# A minibinder for a staphylococcal Rut operon repressor

Our target is the Rut operon repressor from Staphylococcus, or possibly one domain of it. The site we are looking at combines a short helix and its flanking loops with a stretch near the start of the chain.

Here is the target sequence: MENKNSMKRKNEILEASLIAFSKNGYFKTTTAHIATIAGISQPYVFKFFKTKEALFIAALNQAFERIIESFEQIKSNNADIVEDMITAYETISNKYPNEVNIQVIAFSVTEENIQNTVRTGLLKIRDYALKRFENENVNNPENEVTTFLARGILCNISQFINLPSLINRNLNK

And here is the starting design, a minibinder of 91 residues: GLEELRRELNELYDSSENVDDRLEELRARYEEGAGNLTLAEIAYIATEELFEEDEDFTAEEIRERVEELLGSAPEASVEAVAAVVAEAIYP

Folding the sequences together gives this model.
Amino acid sequence: MENKNSMKRKNEILEASLIAFSKNGYFKTTTAHIATIAGISQPYVFKFFKTKEALFIAALNQAFERIIESFEQIKSNNADIVEDMITAYETISNKYPNEVNIQVIAFSVTEENIQNTVRTGLLKIRDYALKRFENENVNNPENEVTTFLARGILCNISQFINLPSLINRNLNK
Amino acid sequence: GLEELRRELNELYDSSENVDDRLEELRARYEEGAGNLTLAEIAYIATEELFEEDEDFTAEEIRERVEELLGSAPEASVEAVAAVVAEAIYP
Repeated sequence: MENKNSMKRKNEILEASLIAFSKNGYFKTTTAHIATIAGISQPYVFKFFKTKEALFIAALNQAFERIIESFEQIKSNNADIVEDMITAYETISNKYPNEVNIQVIAFSVTEENIQNTVRTGLLKIRDYALKRFENENVNNPENEVTTFLARGILCNISQFINLPSLINRNLNK
Repeated sequence: GLEELRRELNELYDSSENVDDRLEELRARYEEGAGNLTLAEIAYIATEELFEEDEDFTAEEIRERVEELLGSAPEASVEAVAAVVAEAIYP
């Protein structure tokens, strides 16, 4: 079992990797670079993450976990779960910009294990949203989930390239 | 010197597709004779073996492990490898 100091160092490596990958992308980022950001030796990174790919996957999974956890906090007392989930995602995106950036970057990385992680993460979000929309009687829940996912991906892109005009909150006229 | 050894160790880690597979390869070569490996390759073995044990090691314990791996190498080589291994384990 990891002790408290080991777990703290693993988290520091993960946060450094999010910074590095967000700034430089997957291919240009090295574990030496991550080690420098974390203030540790390069071999010590490999104690916790045997490959750069494993480190990227861990960072990406953290991003997806944070999204699901934010949605799980929604109680939806006033019957607009779709708007509540949009707002929750905007909140998490502002709090964790590196986690947003790594999702966009991941689309460009053709390594099969990374693509599998993206597929699994997006399916988790889809399945959670579909169940939640069905339980709360959202009209045409499958179509609304597709629209919700499309909006979330566009939100990530708009934040990544700093183009907020891609997102329009005026949904009804 | 020490800077070059440090750089060579980092290059070994950079080029390792899987750290455990590299360790297995290096250990196989080591069993054919320690002279078949560079000082950086010995440092790699020592570092990974000490990580696997996951204990707190004194500088002298690290030096002793490196000395065992190098055999009859010059004292300066033992000291250089031990220093690089200590830096890798306790940054």

On the target, the short helix presents Gln42, Pro43, Tyr44, Phe46 and Lys47. Ile40 and Ser41 lie in the loop before it, and Lys50 and Thr51 in the loop after it. The start of the chain adds residues such as Glu2 and Arg9.

Every structure and binding effect we will discuss is computed, and none has been measured. A script chooses the substitutions, and each variant is built from, and compared with, the best design so far, which I will call the template.

## The binder's first helix and its tail

We begin with Asn10His/Asp14Leu/Pro91Phe, which changes two positions in the binder's first helix and the residue at the tip of its tail. I cannot tell you what the old residues touch, because the starting design has no reliable placement on the target. This variant is predicted to bind more weakly. Its placement is also uncertain, so no contacts explain the loss, and we keep the starting design.

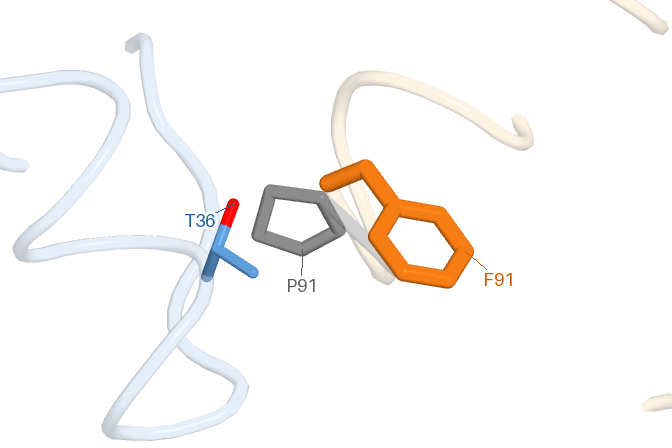
Pro91Phe near target Thr36, with the old binder laid onto the new pose, the old side chain in gray, the new one in orange and the target in blue. Here and below, any dashes link polar atoms that lie close in one sampled model; only those that persist from model to model count as bonds in the text.

Next is Leu9Val, which shortens a hydrophobic side chain in the first helix, again with no known partners for the old residue. Predicted affinity is essentially unchanged. We still cannot say with confidence where the binder sits, so we learn little about this position, and Leu9 stays.

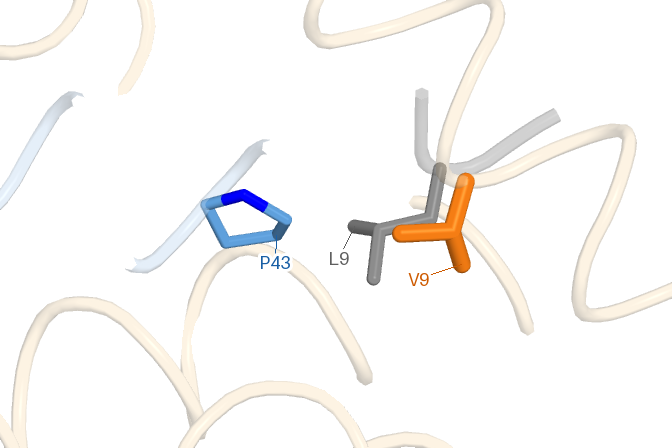
Leu9Val, shown with target Pro43.

Asp14Ser/Asp54Gln/Pro91Asp removes negative charges from the first helix and the loop after the third helix, and adds one at the tail. None of the old residues has contacts we can trust. The combination is computed to be unfavorable. The variant finds no convincing position either, so the cause remains open, and the template is still the starting design.

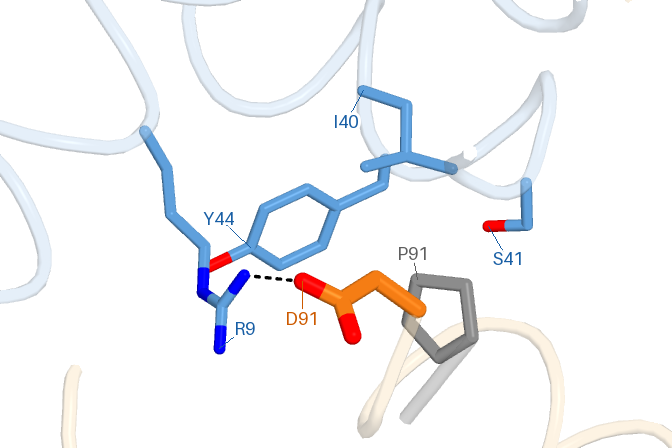
Pro91Asp, shown with target Arg9, Ile40, Ser41 and Tyr44.

## Beside the target's Lys50 and Thr51

Now consider Asp20Asn, in the binder's second helix. An aspartate whose partners are unknown becomes a neutral amide of almost the same shape. This substitution is predicted to boost binding. The complex now takes on a well-defined arrangement, with Asn20 resting against target Lys50. Since size hardly changes, I infer that this position does better without a negative charge. This variant becomes the template.

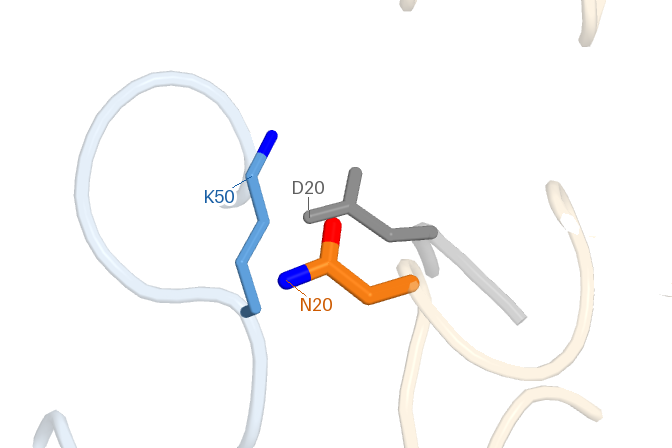
Asp20Asn, shown with target Lys50.

With Asn18Asp/Asn20Ser, we change both the asparagine lying against target Lys50 and a nearby loop residue, binder Asn18, which leans on target Thr51. The pair leaves predicted binding about where it is. Asp18 keeps the contact with Thr51, while the shorter Ser20 only grazes Lys50. Close packing at position 20 may be dispensable, or the two substitutions may offset each other. Neither is carried forward from this variant.

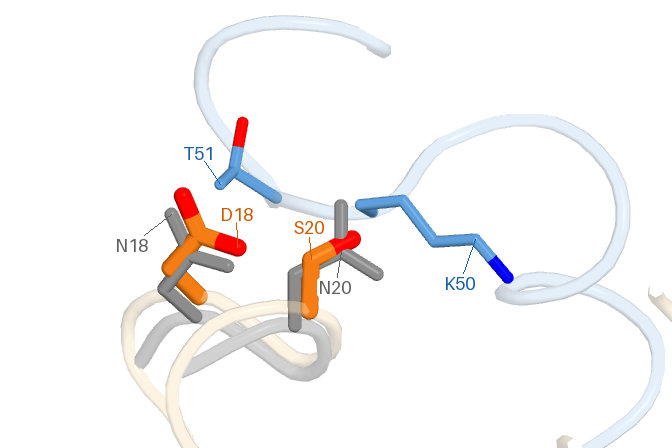
Asn18Asp/Asn20Ser, shown with target Lys50 and Thr51.

Asp14Ser/Asn18Asp/Asn20Ser repeats that pair beside target Thr51 and Lys50, and also replaces binder Asp14, which hydrogen-bonds to target Gln42. The computed effect is roughly neutral. Asp18 and Ser20 behave as before, and Ser14 makes its own hydrogen bond to Gln42, so that contact apparently needs no charge. The template stays as it is.

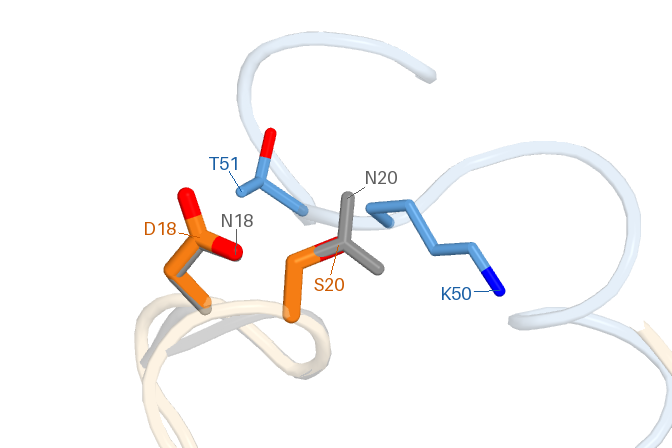
The Asn18Asp/Asn20Ser part of this variant, with target Lys50 and Thr51.

## Around the target's Pro43

Let us move to the middle of the site with Phe51Trp/Ile89Gln. Binder Phe51, in the third helix, nestles against target Pro43, Tyr44 and Lys47, while Ile89, in the fifth helix, just brushes that tyrosine. There is no appreciable predicted gain or loss.

The larger Trp51 keeps those partners and also reaches target Phe46, and Gln89 remains marginal. Elsewhere, however, binder Asp54 loses its salt bridge to target Lys47, and binder Ala88 and Pro91 lose their contacts with target Ser41. The extra packing may be cancelled by what is given up around it. We keep Phe51 and Ile89.

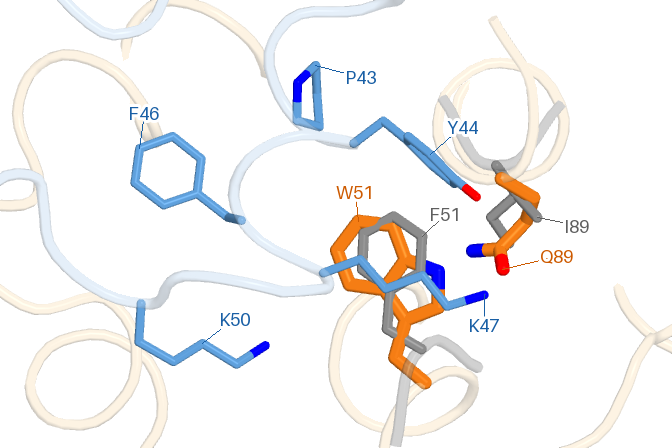
Phe51Trp/Ile89Gln, shown with target Pro43, Tyr44, Phe46, Lys47 and Lys50.

Asp56Trp puts a bulky aromatic side chain in the loop after the binder's third helix, where the aspartate has no lasting contact with the target. The result is a large predicted loss, and the binder can no longer be placed reliably. No direct contact of Asp56 accounts for this. Perhaps the aspartate supports the shape of the loop, or tryptophan does not fit there. The variant is set aside.

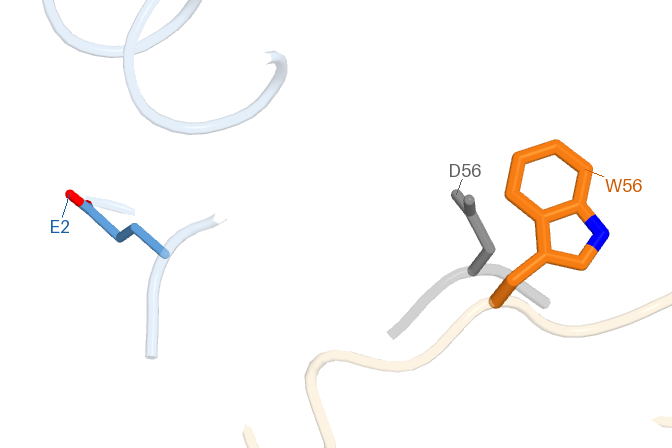
Asp56Trp, shown with target Glu2.

In Asp14Pro/Ala88Leu, both old residues have partners. Binder Asp14 hydrogen-bonds to target Gln42, and Ala88, in the fifth helix, sits against target Pro43 while its backbone hydrogen-bonds to target Ser41. This variant is predicted to bind far more weakly, and its position on the target becomes uncertain. Proline could disrupt the first helix, and leucine could crowd a close approach that suits alanine. We cannot separate the two, and we adopt neither.

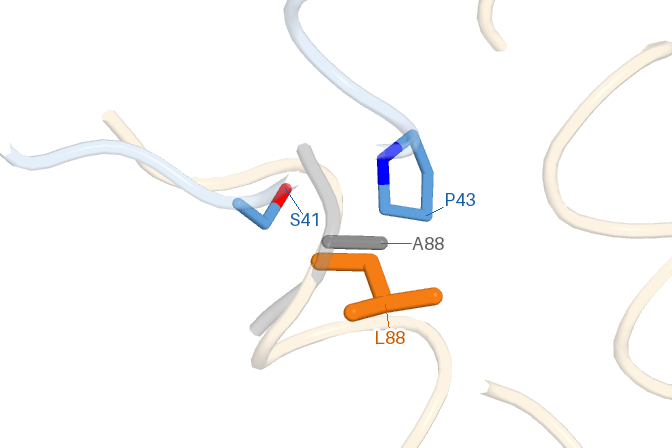
Ala88Leu, shown with target Ser41 and Pro43.

Then comes Tyr44Phe/Glu87Tyr. This Tyr44 is the binder's own, in the third helix, and it makes no consistent target contact. Glu87, in the fifth helix, lightly touches target Ser41. Predicted affinity is higher, and we have a new template.

Phe44 still has no regular partner, but Tyr87 lies against target Ser41 and Pro43 and makes a backbone hydrogen bond to Ser41. Meanwhile, binder Pro91 lets go of that serine. The broader contact at position 87 is a plausible reason for the gain, although neither substitution is tested alone.

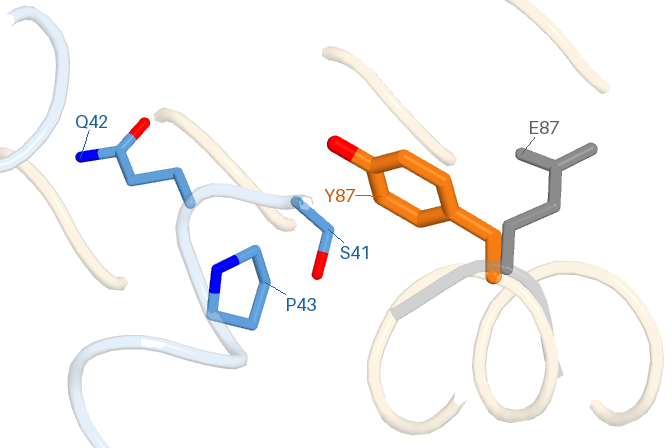
Glu87Tyr, shown with target Ser41, Gln42 and Pro43.

## From the target's Gln42 across to Lys50

Leu2Glu/Asn10Asp/Asn18Asp adds three negative charges along the binder's first helix and the following loop. Leu2 has no persistent target contact, Asn10 rests on target Gln42, and Asn18 rests on target Thr51. Together they are computed to be favorable, and all three enter the template.

Glu2 remains without a steady partner, Asp10 makes a backbone hydrogen bond to Gln42, and Asp18 stays on Thr51. Binder Tyr13 gains packing against Gln42, while Asp14 loses its hydrogen bond there and Tyr87 slips off target Pro43. The benefit might come from this rearrangement, or from added negative charge near a site with several basic residues. No single substitution can take the credit.

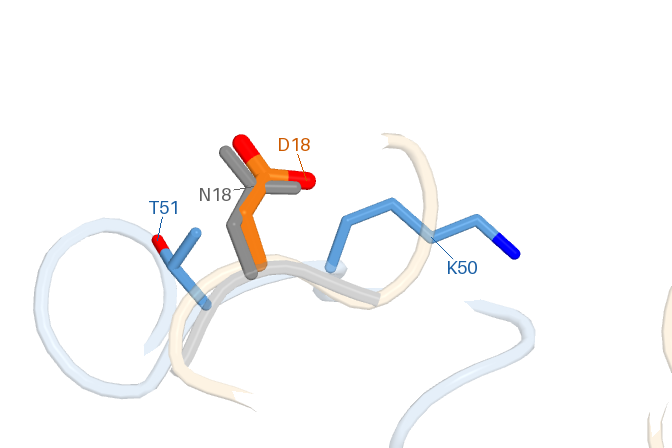
Asn18Asp, shown with target Lys50 and Thr51.

What about Asp14Gly/Asn20Asp? Binder Asp14 now only skims target Thr30, Thr31, Ala32 and Gln42, and Asn20 still lies against target Lys50. The pair is predicted to diminish binding. Gly14 keeps faint contact with Thr31 and Gln42, and Asp20 both packs against Lys50 and forms a salt bridge with it. Those contacts do not explain the loss, although it agrees with the earlier preference for a neutral residue at position 20. The template is unchanged.

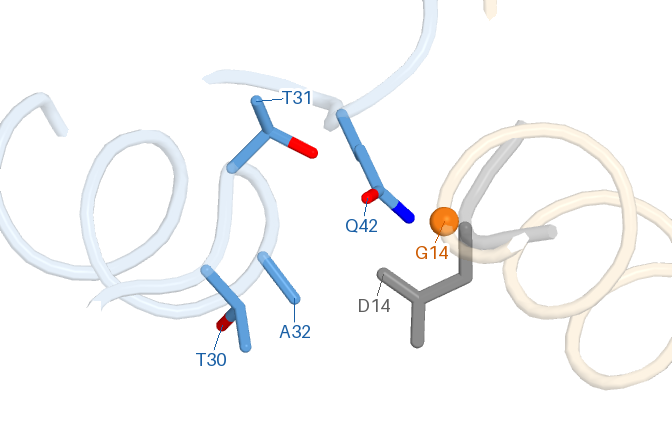
Asp14Gly, shown with target Thr30, Thr31, Ala32 and Gln42.

Asp18Asn/Val19Pro/Leu50Ile involves a backbone interaction. Binder Val19, in the second helix, fits against target Phe46 and Lys50 and shares a main-chain hydrogen bond with that lysine. Asp18 touches target Thr51, and Leu50, in the third helix, has no stable target contact. Here predicted affinity is lower.

Asn18 and Pro19 preserve the packing, and Ile50 gains no partner, but the main-chain hydrogen bond disappears. Proline has no amide hydrogen to donate, which makes it the likeliest cause, though the other substitutions may contribute. We leave all three behind.

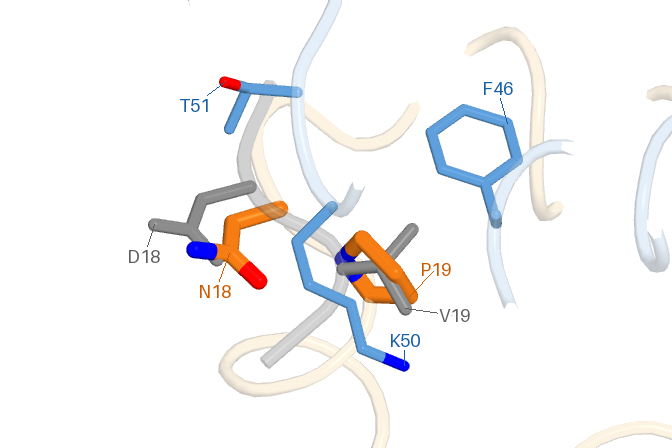
Asp18Asn/Val19Pro, shown with target Phe46, Lys50 and Thr51.

## The target's Lys47 and the rim of the site

Asp54Leu replaces the binder loop residue that forms a salt bridge with target Lys47. On its own, this substitution is predicted to diminish binding sharply. Leu54 makes no sustained contact with the target. Leucine branches much as aspartate does but cannot pair with a lysine's charge, so the lost salt bridge is the natural explanation. Asp54 stays.

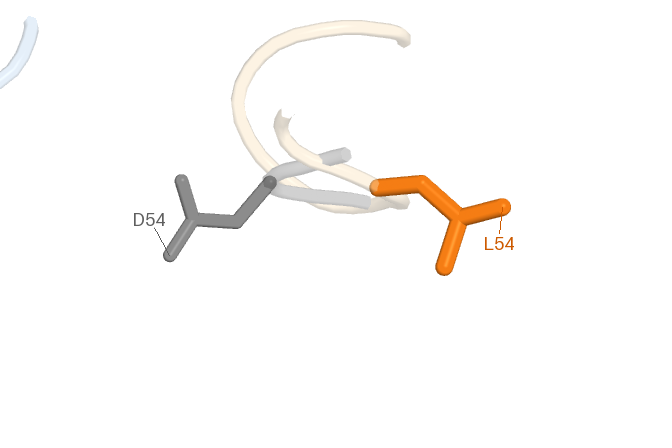
Asp54Leu, with the old binder laid onto the new pose and no target residue near enough to be drawn.

Asp14Gly/Tyr90Ala trims two binder side chains. Asp14 has only glancing contacts with target Thr30, Thr31, Ala32 and Gln42, and Tyr90, in the tail, has no regular partner. This variant is predicted to bind more tightly, and it becomes the template.

Gly14 just reaches Gln42, and Ala90 brushes target Tyr44. Next door, binder Pro91 trades its packing against target Ile40 for a backbone hydrogen bond to target Arg9. Removing the tyrosine ring may let the tail settle differently, but we cannot assign the gain to either substitution alone.

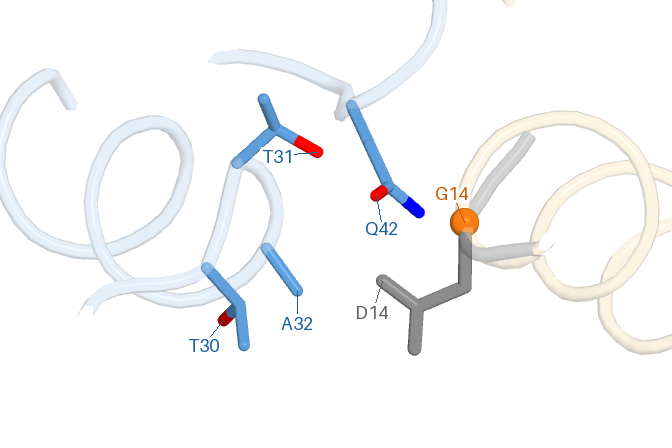
The Asp14Gly part of this variant, with target Thr30, Thr31, Ala32 and Gln42.

Now take Asn20Asp by itself, replacing the binder asparagine that rests against target Lys50. It brings a predicted loss, so Asn20 is retained. Once again, Asp20 keeps the packing and adds a salt bridge, and the contacts alone would suggest the opposite result. One possibility is that drawing the carboxylate partly out of water costs more than the ion pair returns. Repulsion from the binder's nearby acidic residues is another.

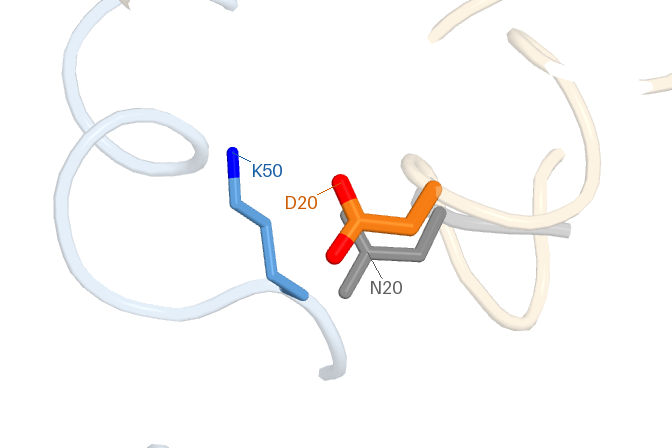
Asn20Asp, shown with target Lys50.

## The interface as a whole

The best design overall carries Leu2Glu/Asn10Asp/Asp14Gly/Asn18Asp/Asp20Asn/Tyr44Phe/Glu87Tyr/Tyr90Ala. It is predicted to bind far more tightly than the starting design, and its interface is modelled with confidence.

Here is its sequence: GEEELRRELDELYGSSEDVNDRLEELRARYEEGAGNLTLAEIAFIATEELFEEDEDFTAEEIRERVEELLGSAPEASVEAVAAVVAYAIAP

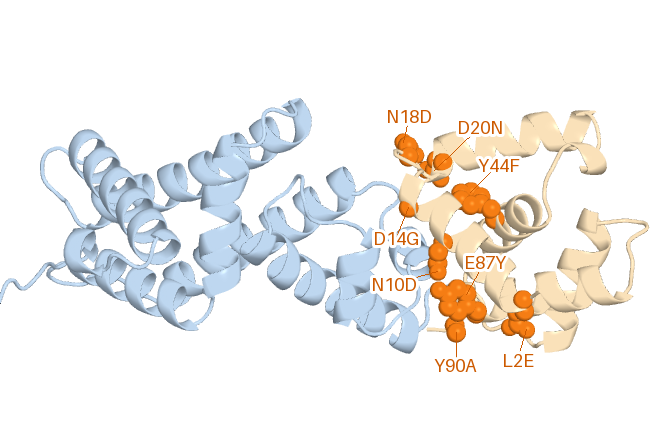
The whole final complex, with the target in pale blue, the binder in pale orange and the side chains that differ from the start as orange spheres.

So what does this target want from a binder? At the center, the predictions favor hydrophobic and aromatic side chains over target Pro43, Tyr44 and Phe46, supplied here by binder Leu9, Tyr13, Val19, Phe51, Ala88 and Pro91. Backbone hydrogen bonds surround that patch, running from binder Asp10 to target Gln42, Val19 to Lys50, Ala88 to Ser41 and Pro91 to Arg9. At the edges, binder Tyr87 covers target Ser41, and binder Asp18 meets target Thr51.

The predictions favor negative charge in particular places. The clearest case is binder Asp54, opposite target Lys47. Target Lys50 pairs with binder Glu48, which is never varied, yet at binder position 20, beside that same lysine, neutral asparagine is preferred.

The predictions argue against aspartate at binder position 20, leucine at 54 and tryptophan at 56. More tentatively, because these are only tried in combinations, they also argue against proline at 14 or 19, and for keeping a small side chain at 88.